# Design review: a minibinder for an Enterococcus PRD domain-containing protein

Target sequence: MKQFLVIDKKPNLAYVDMMERFLMNVVAFSVALVTKDYSTFSPEVLEMMESNPEWLKETVAWGQQMLAQSVVDGENYLTNEEMAEDLSGLIVLYNTATQRELTDHEDALFTNLHDRFLTLLLVDDELIKHFLEDEQ

Starting binder sequence: SLSKKQLEKVEAFKQFLKDSIKRIKELDPDGGEEEAKELIKEKEDIINNNSEEEIFETYRKYL

The predicted pose of the binder on its target:
């Protein structure tokens, strides 16, 4: 199994920004799942949730697993030009999926990109705990 | 006007942007990267130059 390189120590800032947005979304969806407060979501997200009742739960579970895997791997890694391109591909495919069904090729590409990122995401446990506890 | 819960989300989003600015500065400590300057300016503009209602709408677009 090939290991992903944990960057050459100079981060791609566009990649860092997209990863932070991804982490914010996972936290926001996790909080919404717990609180049942969907008032902040865009119409596109609300429509996805209505058409697939399990979508929010599945998205949160996937995001939480990915964050937990990043903590287990013990690497703070937010940079690498190749990974920034792969993350951009995931975001484009995700946005496409909110508008139409992915083709079989697009779905396979999404799965391959997703698997490559699961072990390399930076996890901020305090941010997750903060949003999950906000329900009090 | 925003509800109490919506205002709490605005404050959390502002803190998220502040933390992002801090991380960009840590990753570009010399301040030489043009992309870093652009990202910082964009986030500072959201925080400092908008009403709470405008910040909330920007937060919804991030989702």
């Amino acid at each position: 199994m090939k290991q992903f390189l944990v960057i050459d120590k100079k981060p791609n800032l566009a990649y860092v920004d997209m990863m932070e947005r991804f982490l914010m979304n996972v936290v926001a969806f996790s909080v919404a799942l717990v609180t049942k407060d969907y008032s902040t979501f865009s119409p596109e997200v609300l429509e996805m949730m209505e058409s697939n009742p399990e979508w929010l739960k599945e998205t949160v579970a996937w995001g939480q697993q990915m964050l937990a895997q990043s903590v287990v791997d013990g690497e703070n890694y937010l940079t690498n030009e190749e990974m920034a391109e792969d993350l951009s591909g995931l975001i484009v495919l995700y946005n496409t999926a909110t508008q139409r069904e992915l083709t079989d090729h697009e779905d396979a590409l999404f799965t391959n990109l997703h698997d490559r990122f699961l072990t390399l995401l930076l996890v901020d446990d305090e941010l997750i705990k903060h949003f999950l506890e906000d329900e009090q | 006007s925003l509800s109490k819960k919506q205002l709490e989300k605005v404050e959390a989003f502002k803190q998220f942007l502040k933390d992002s600015i801090k991380r960009i500065k840590e990753l570009d400590p010399d301040g030489g990267e043009e992309e870093a300057k652009e990202l910082i300016k964009e986030k500072e503009d959201i925080i400092n130059n908008n009403s709470e209602e405008e910040i909330f709408e920007t937060y919804r677009k991030y989702l």

All structures and binding effects described here come from computation, not experiment.

## The binder's helices and the target's Thr40 loop

The first candidate changes binder Arg23 to His in helix 1 and Leu39 to Trp in helix 2. Neither original residue has assignable contacts, because the starting design cannot be placed reliably on the target. The result is a predicted loss. The variant's placement is also uncertain, so contacts offer no explanation, and the starting design stays.

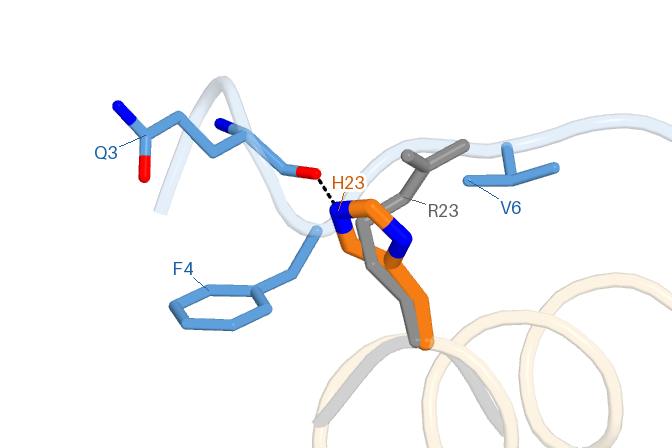
Arg23 to His near target Gln3, Phe4 and Val6, with the old side chain overlaid in gray, the new one in orange and target residues in blue. Dashes in these pictures mark polar contacts in a single prediction; some don't hold up in repeat predictions, and the text doesn't count them.

Again from the unplaced starting design, binder Ala36 to Gly in helix 2 is paired with Arg60 to Gln in helix 3. A large predicted gain follows, and both mutations are carried forward. The binder now has a defined pose, with Gln60 hydrogen bonding to the backbone of target Thr40 and Phe41 and resting against Ser42. Binder Gly36 only grazes target Leu13. A neutral amide plausibly suits this exposed loop backbone, but neither mutation is tested alone.

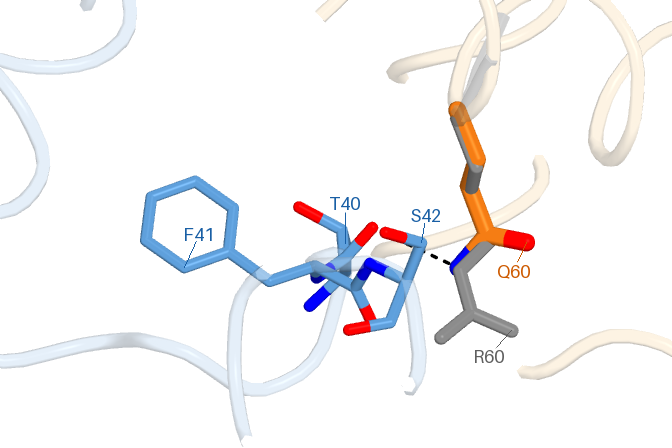
Arg60 to Gln beside target Thr40, Phe41 and Ser42, with the old binder overlaid on the new pose.

## The start of helix 1 and the connecting loop

Binder Lys5 to His in helix 1 comes with Glu33 to Tyr in the following loop. Lys5 forms a salt bridge with target Asp37, while Glu33 forms one with target Lys10 and touches Leu13. Together the mutations give a predicted loss. His5 merely brushes the target's Asp37 loop, and Tyr33 lies against target Lys10 and Pro11. Removing the charge pairs may be responsible, though their effects cannot be separated.

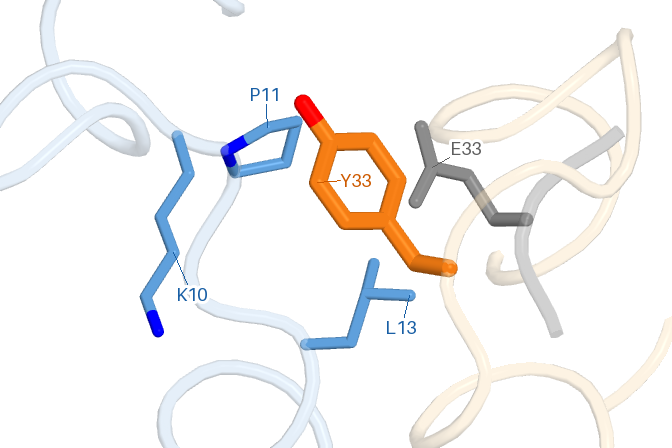
Glu33 to Tyr among target Lys10, Pro11 and Leu13.

The next candidate combines binder Lys5 to Ala with Phe56 to Met in helix 3. The old residues contact target Asp37 and Thr40, respectively. This is also a predicted loss. Met56 still reaches Thr40, but Ala5 cannot pair with Asp37, and binder Gln60 loses its bond to target Phe41. The missing lysine is a suspect in both Lys5 candidates, although the methionine may contribute here.

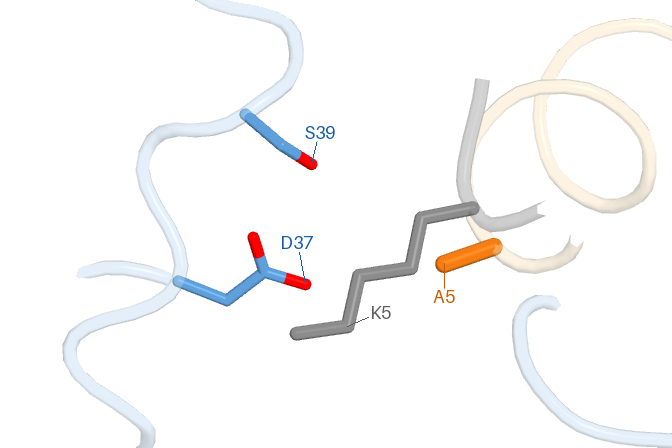
Lys5 to Ala beside target Asp37 and Ser39.

Binder Glu8 to His changes a helix 1 residue that rests on target Thr98. It brings a predicted gain and joins Gly36 and Gln60 in the best design so far. His8 sits against target Gln99 and hydrogen bonds to its backbone. Binder Lys9 gains a salt bridge with target Asp37 and hydrogen bonds to Ser39 and Thr40. This network probably outweighs the contacts given up, binder Lys5's packing against Asp37 and Gln60's bond to Thr40.

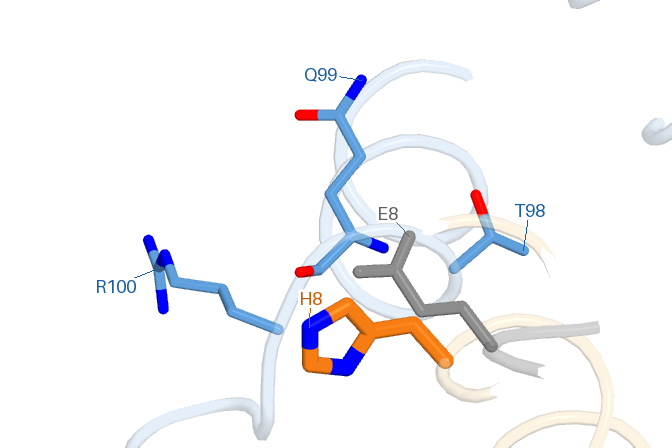
Glu8 to His beside target Thr98, Gln99 and Arg100.

## The target's aspartates and Arg21 helix

Binder Lys9 to Glu is tried with Lys43 to Leu in helix 2. Lys9 engages target Asp37, Ser39, Thr40 and Thr98, and Lys43 pairs with target Asp17. The predicted loss is large, and the binder no longer has a reliable pose. A likely cause is that both aspartates lose their positive partners, with Glu9 also bringing a like charge toward Asp37.

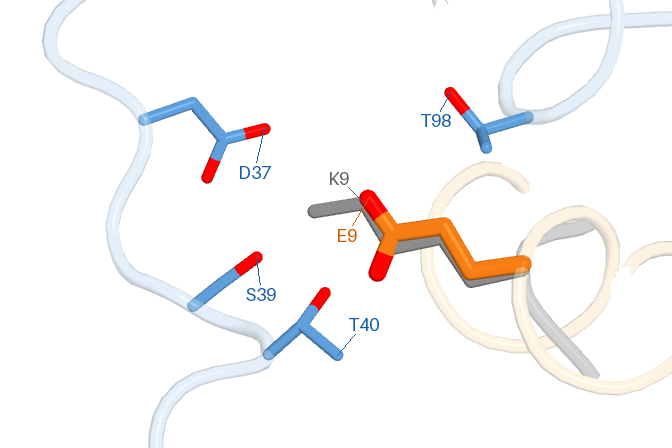
Lys9 to Glu, overlaid on the earlier pose, with target Asp37, Ser39, Thr40 and Thr98.

In helix 3, binder Tyr62 to Leu replaces a residue that lies against target Arg21 and Met24 and bonds through its backbone to Arg21 and Asn25. The outcome is a predicted loss. Leu62 keeps those contacts, but neighboring Lys61 loses its backbone bond to Arg21. The broader aromatic ring may hold this helix end in a better position.

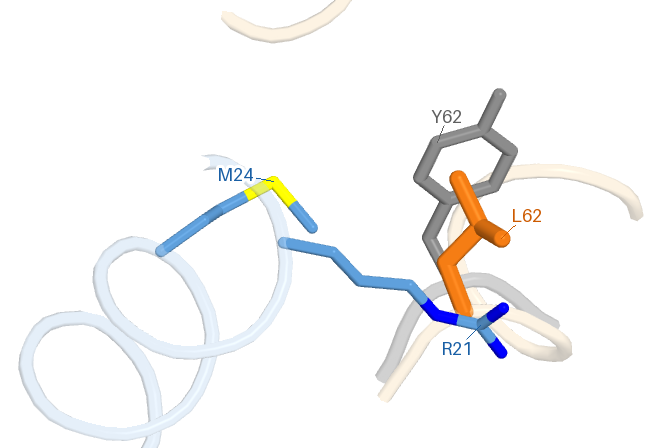
Tyr62 to Leu against target Arg21 and Met24.

## The rim near the target's N-terminus

Binder Glu26 to Tyr alters a helix 1 position with no consistent target contact. Predicted binding is about the same, and the mutation is not kept. The ring only skims target Phe4 and Leu5, probably burying too little surface to matter.

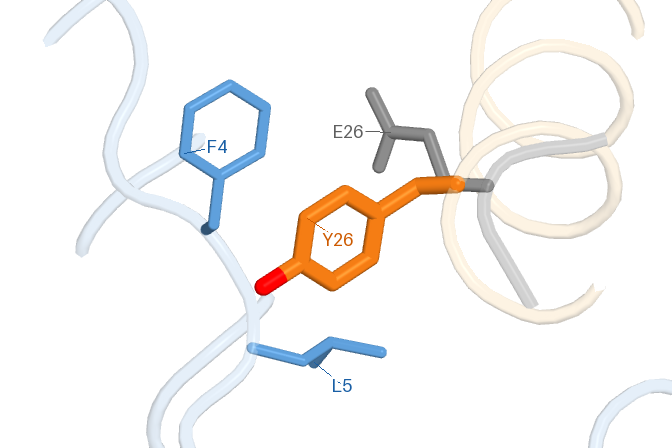
Glu26 to Tyr near target Phe4 and Leu5.

Binder Glu33 to Asp shortens a loop residue that, in the best design so far, touches target Leu13. Neither gain nor loss is predicted, so Glu33 stays. Asp33 retains that contact and forms a salt bridge with target Lys10, while binder Tyr59 slips off target Met24. These changes may cancel, or a charge pair at the rim may be worth little.

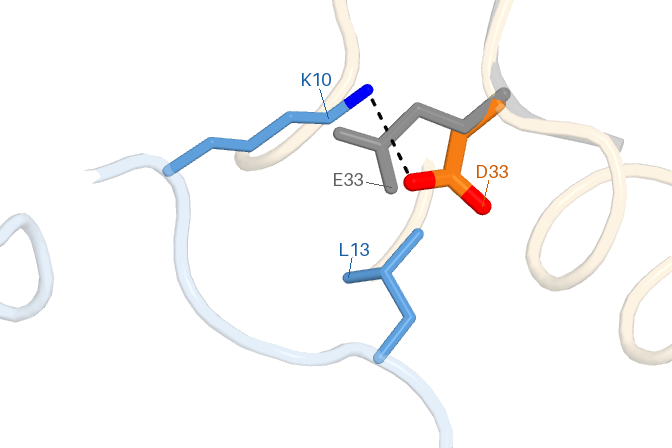
Glu33 to Asp beside target Lys10 and Leu13.

## Aromatic residues around target Met24 and Thr40

Binder Phe56 to Pro replaces the helix 3 ring resting on target Thr40. It produces a large predicted loss. Pro56 makes no lasting contact and the pose shifts, breaking binder His8's bond to target Gln99 and taking away Lys9's bond and Tyr59's packing at target Thr40. Proline lacks a backbone amide hydrogen, so it may distort the helix as well as remove packing.

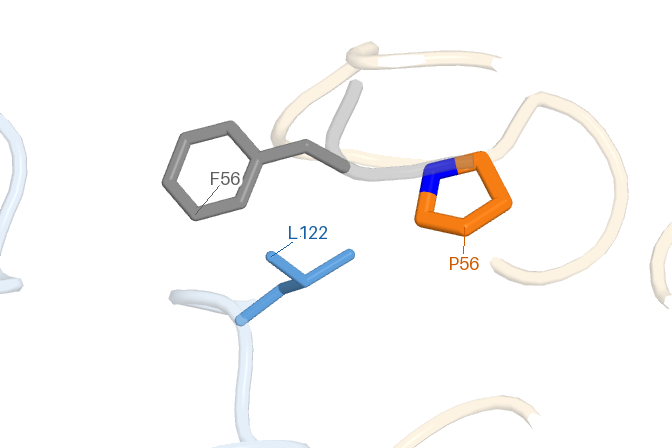
Phe56 to Pro with target Leu122, the old binder overlaid on the new pose.

One turn along, binder Tyr59 to Thr changes a residue that contacts target Met24 and Thr40 and hydrogen bonds to Tyr94. Here too the predicted loss is large. Thr59 scarcely reaches Thr40, binder Lys9 loses its bond to that residue, and binder Lys61 and Tyr62 lose their backbone bonds to target Arg21. Threonine keeps a hydroxyl but appears too short to span this surface.

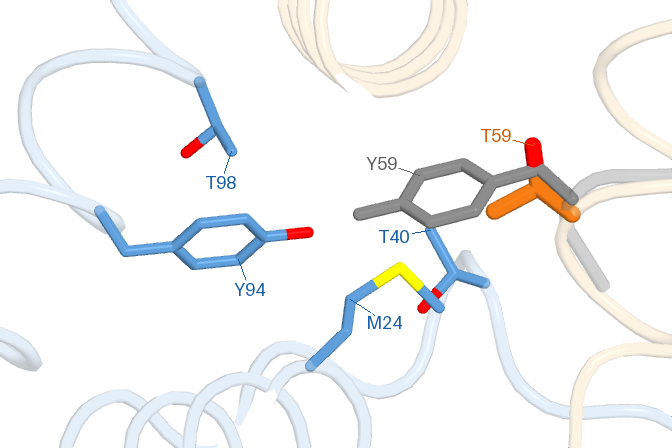
Tyr59 to Thr among target Met24, Thr40, Tyr94 and Thr98.

Binder Phe16 to Met swaps a helix 1 ring lying against target Glu20 and Met24. The prediction is essentially unchanged, and Phe16 is retained. Met16 touches target Met24 and Tyr94, with small packing changes elsewhere, suggesting that a flexible hydrophobic chain can stand in for the ring.

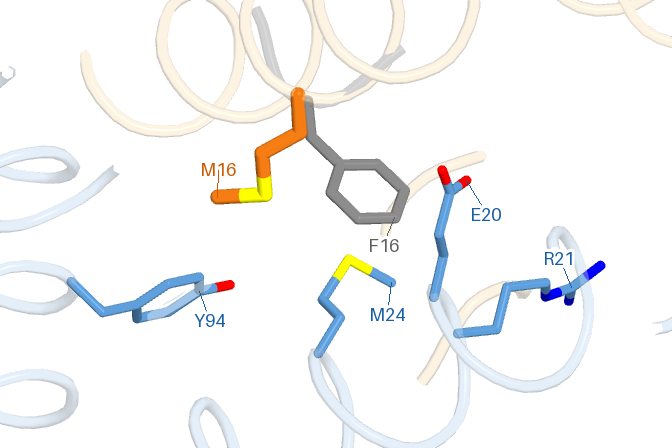
Phe16 to Met among target Glu20, Arg21, Met24 and Tyr94.

Binder Phe56 to Val revisits the contact with target Thr40. A large predicted loss results. Val56 has no persistent contact, and binder Lys9 now leans on Thr40 without hydrogen bonding to it. Valine, like proline, is short and poorly suited to helices, so both reach and helix stability may matter.

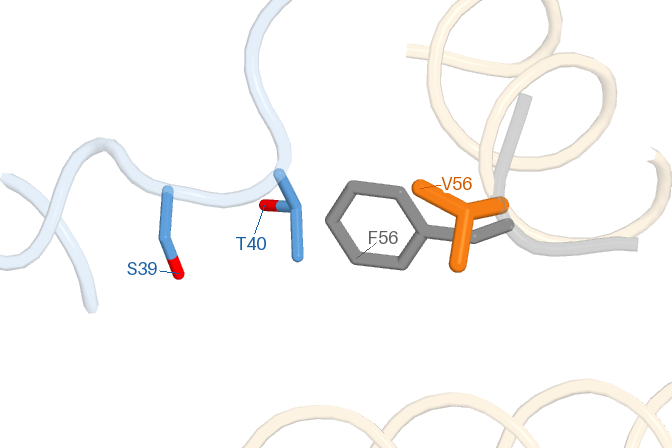
Phe56 to Val near target Ser39 and Thr40.

## The binder's two ends

Binder Asp28 to Tyr in the connecting loop accompanies Leu63 to Ser at the C-terminus. Asp28 only grazes target Leu13, whereas Leu63 nestles among target Asn25, Phe29, Thr40 and Phe41. The pair gives a large predicted loss. Tyr28 adds contacts with target Lys10 and Leu13 and a bond to the Pro11 backbone, but Ser63 just brushes Asn25, and binder Lys9 loses its polar network. Vacating a partly hydrophobic pocket is the likelier cause, though it is not isolated.

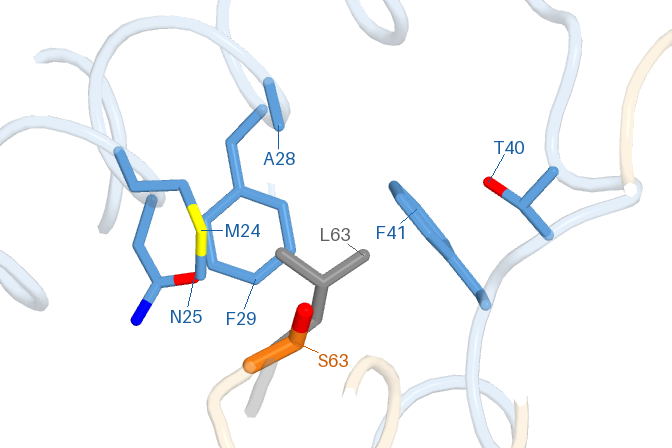
Leu63 to Ser among target Asn25, Ala28, Phe29, Thr40 and Phe41.

Another candidate joins binder His8 to Val with Lys61 to Glu in helix 3. His8 bonds to the backbone of target Gln99, and Lys61's own backbone bonds to target Arg21. The combination is a predicted loss. Glu61 preserves its bond, while Val8 touches target Thr98 and Gln99 without one. Binder Lys9 loses its links to target Asp37 and Ser39. Read alongside Glu8 to His, this suggests that histidine helps position Lys9, though the charge reversal at position 61 could also count.

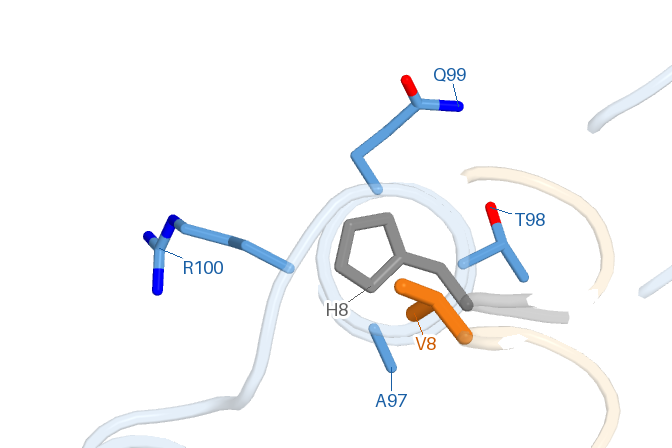
His8 to Val beside target Ala97, Thr98, Gln99 and Arg100.

## Helix 1 near target Glu20

Binder Asp19 to Glu lengthens a helix 1 residue with no regular target partner. Predicted binding holds level, and Asp19 stays. Glu19 finds no partner either, which probably explains the indifference.

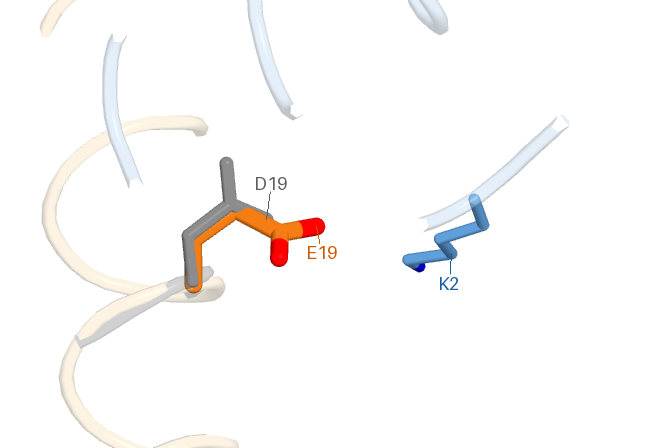
Asp19 to Glu with target Lys2.

Binder Lys9 to Asn is combined with Arg23 to Pro. Lys9 holds the target's Asp37 loop, while Arg23 forms salt bridges with target Glu20 and Asp115 and touches Leu118. This candidate shows a large predicted loss. Asn9 merely rests on target Thr40 and Thr98, Pro23 keeps only Leu118, and binder Ser20 loses its hydrogen bond to target Glu20. Lost charge pairing and a proline within the helix are both plausible causes.

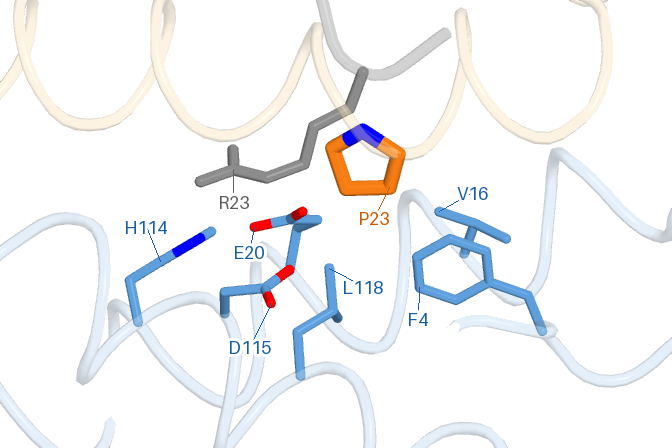
Arg23 to Pro near target Val16, Glu20, His114, Asp115 and Leu118.

## The whole interface

The best design overall carries Glu8 to His, Ala36 to Gly and Arg60 to Gln. It shows a large predicted gain over the start and a confidently modelled interface.

Final binder sequence: SLSKKQLHKVEAFKQFLKDSIKRIKELDPDGGEEEGKELIKEKEDIINNNSEEEIFETYQKYL

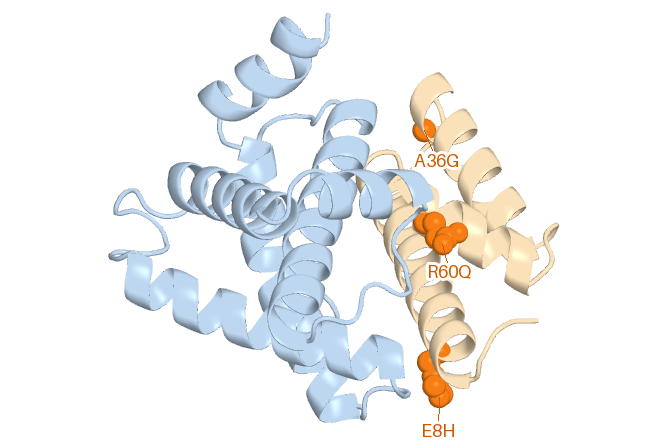
The final complex, with the target in pale blue, the binder in pale orange and the mutated side chains as orange spheres.

The predictions favor a binder that meets the target's loops with polar side chains: histidine at position 8 for the Gln99 backbone, lysine at 9 for Asp37, Ser39 and Thr40, and glutamine at 60, introduced together with Gly36, for the Phe41 backbone. They also favor positive charges at binder positions 23 and 43, facing target Glu20, Asp115 and Asp17. The evidence for positions 9, 23 and 43 comes from paired mutations.

Around target Met24 and Thr40, the predictions favor bulk: binder Phe56, Tyr59 with its bond to target Tyr94, Tyr62 and probably a hydrophobic residue such as Leu63. Binder position 16 accepts phenylalanine or methionine, and the single mutations at 19, 26 and 33 make little difference. The changes to avoid are shrinking the helix 3 aromatics, putting proline in the contact helices and removing the positive charges that face the target's acidic residues.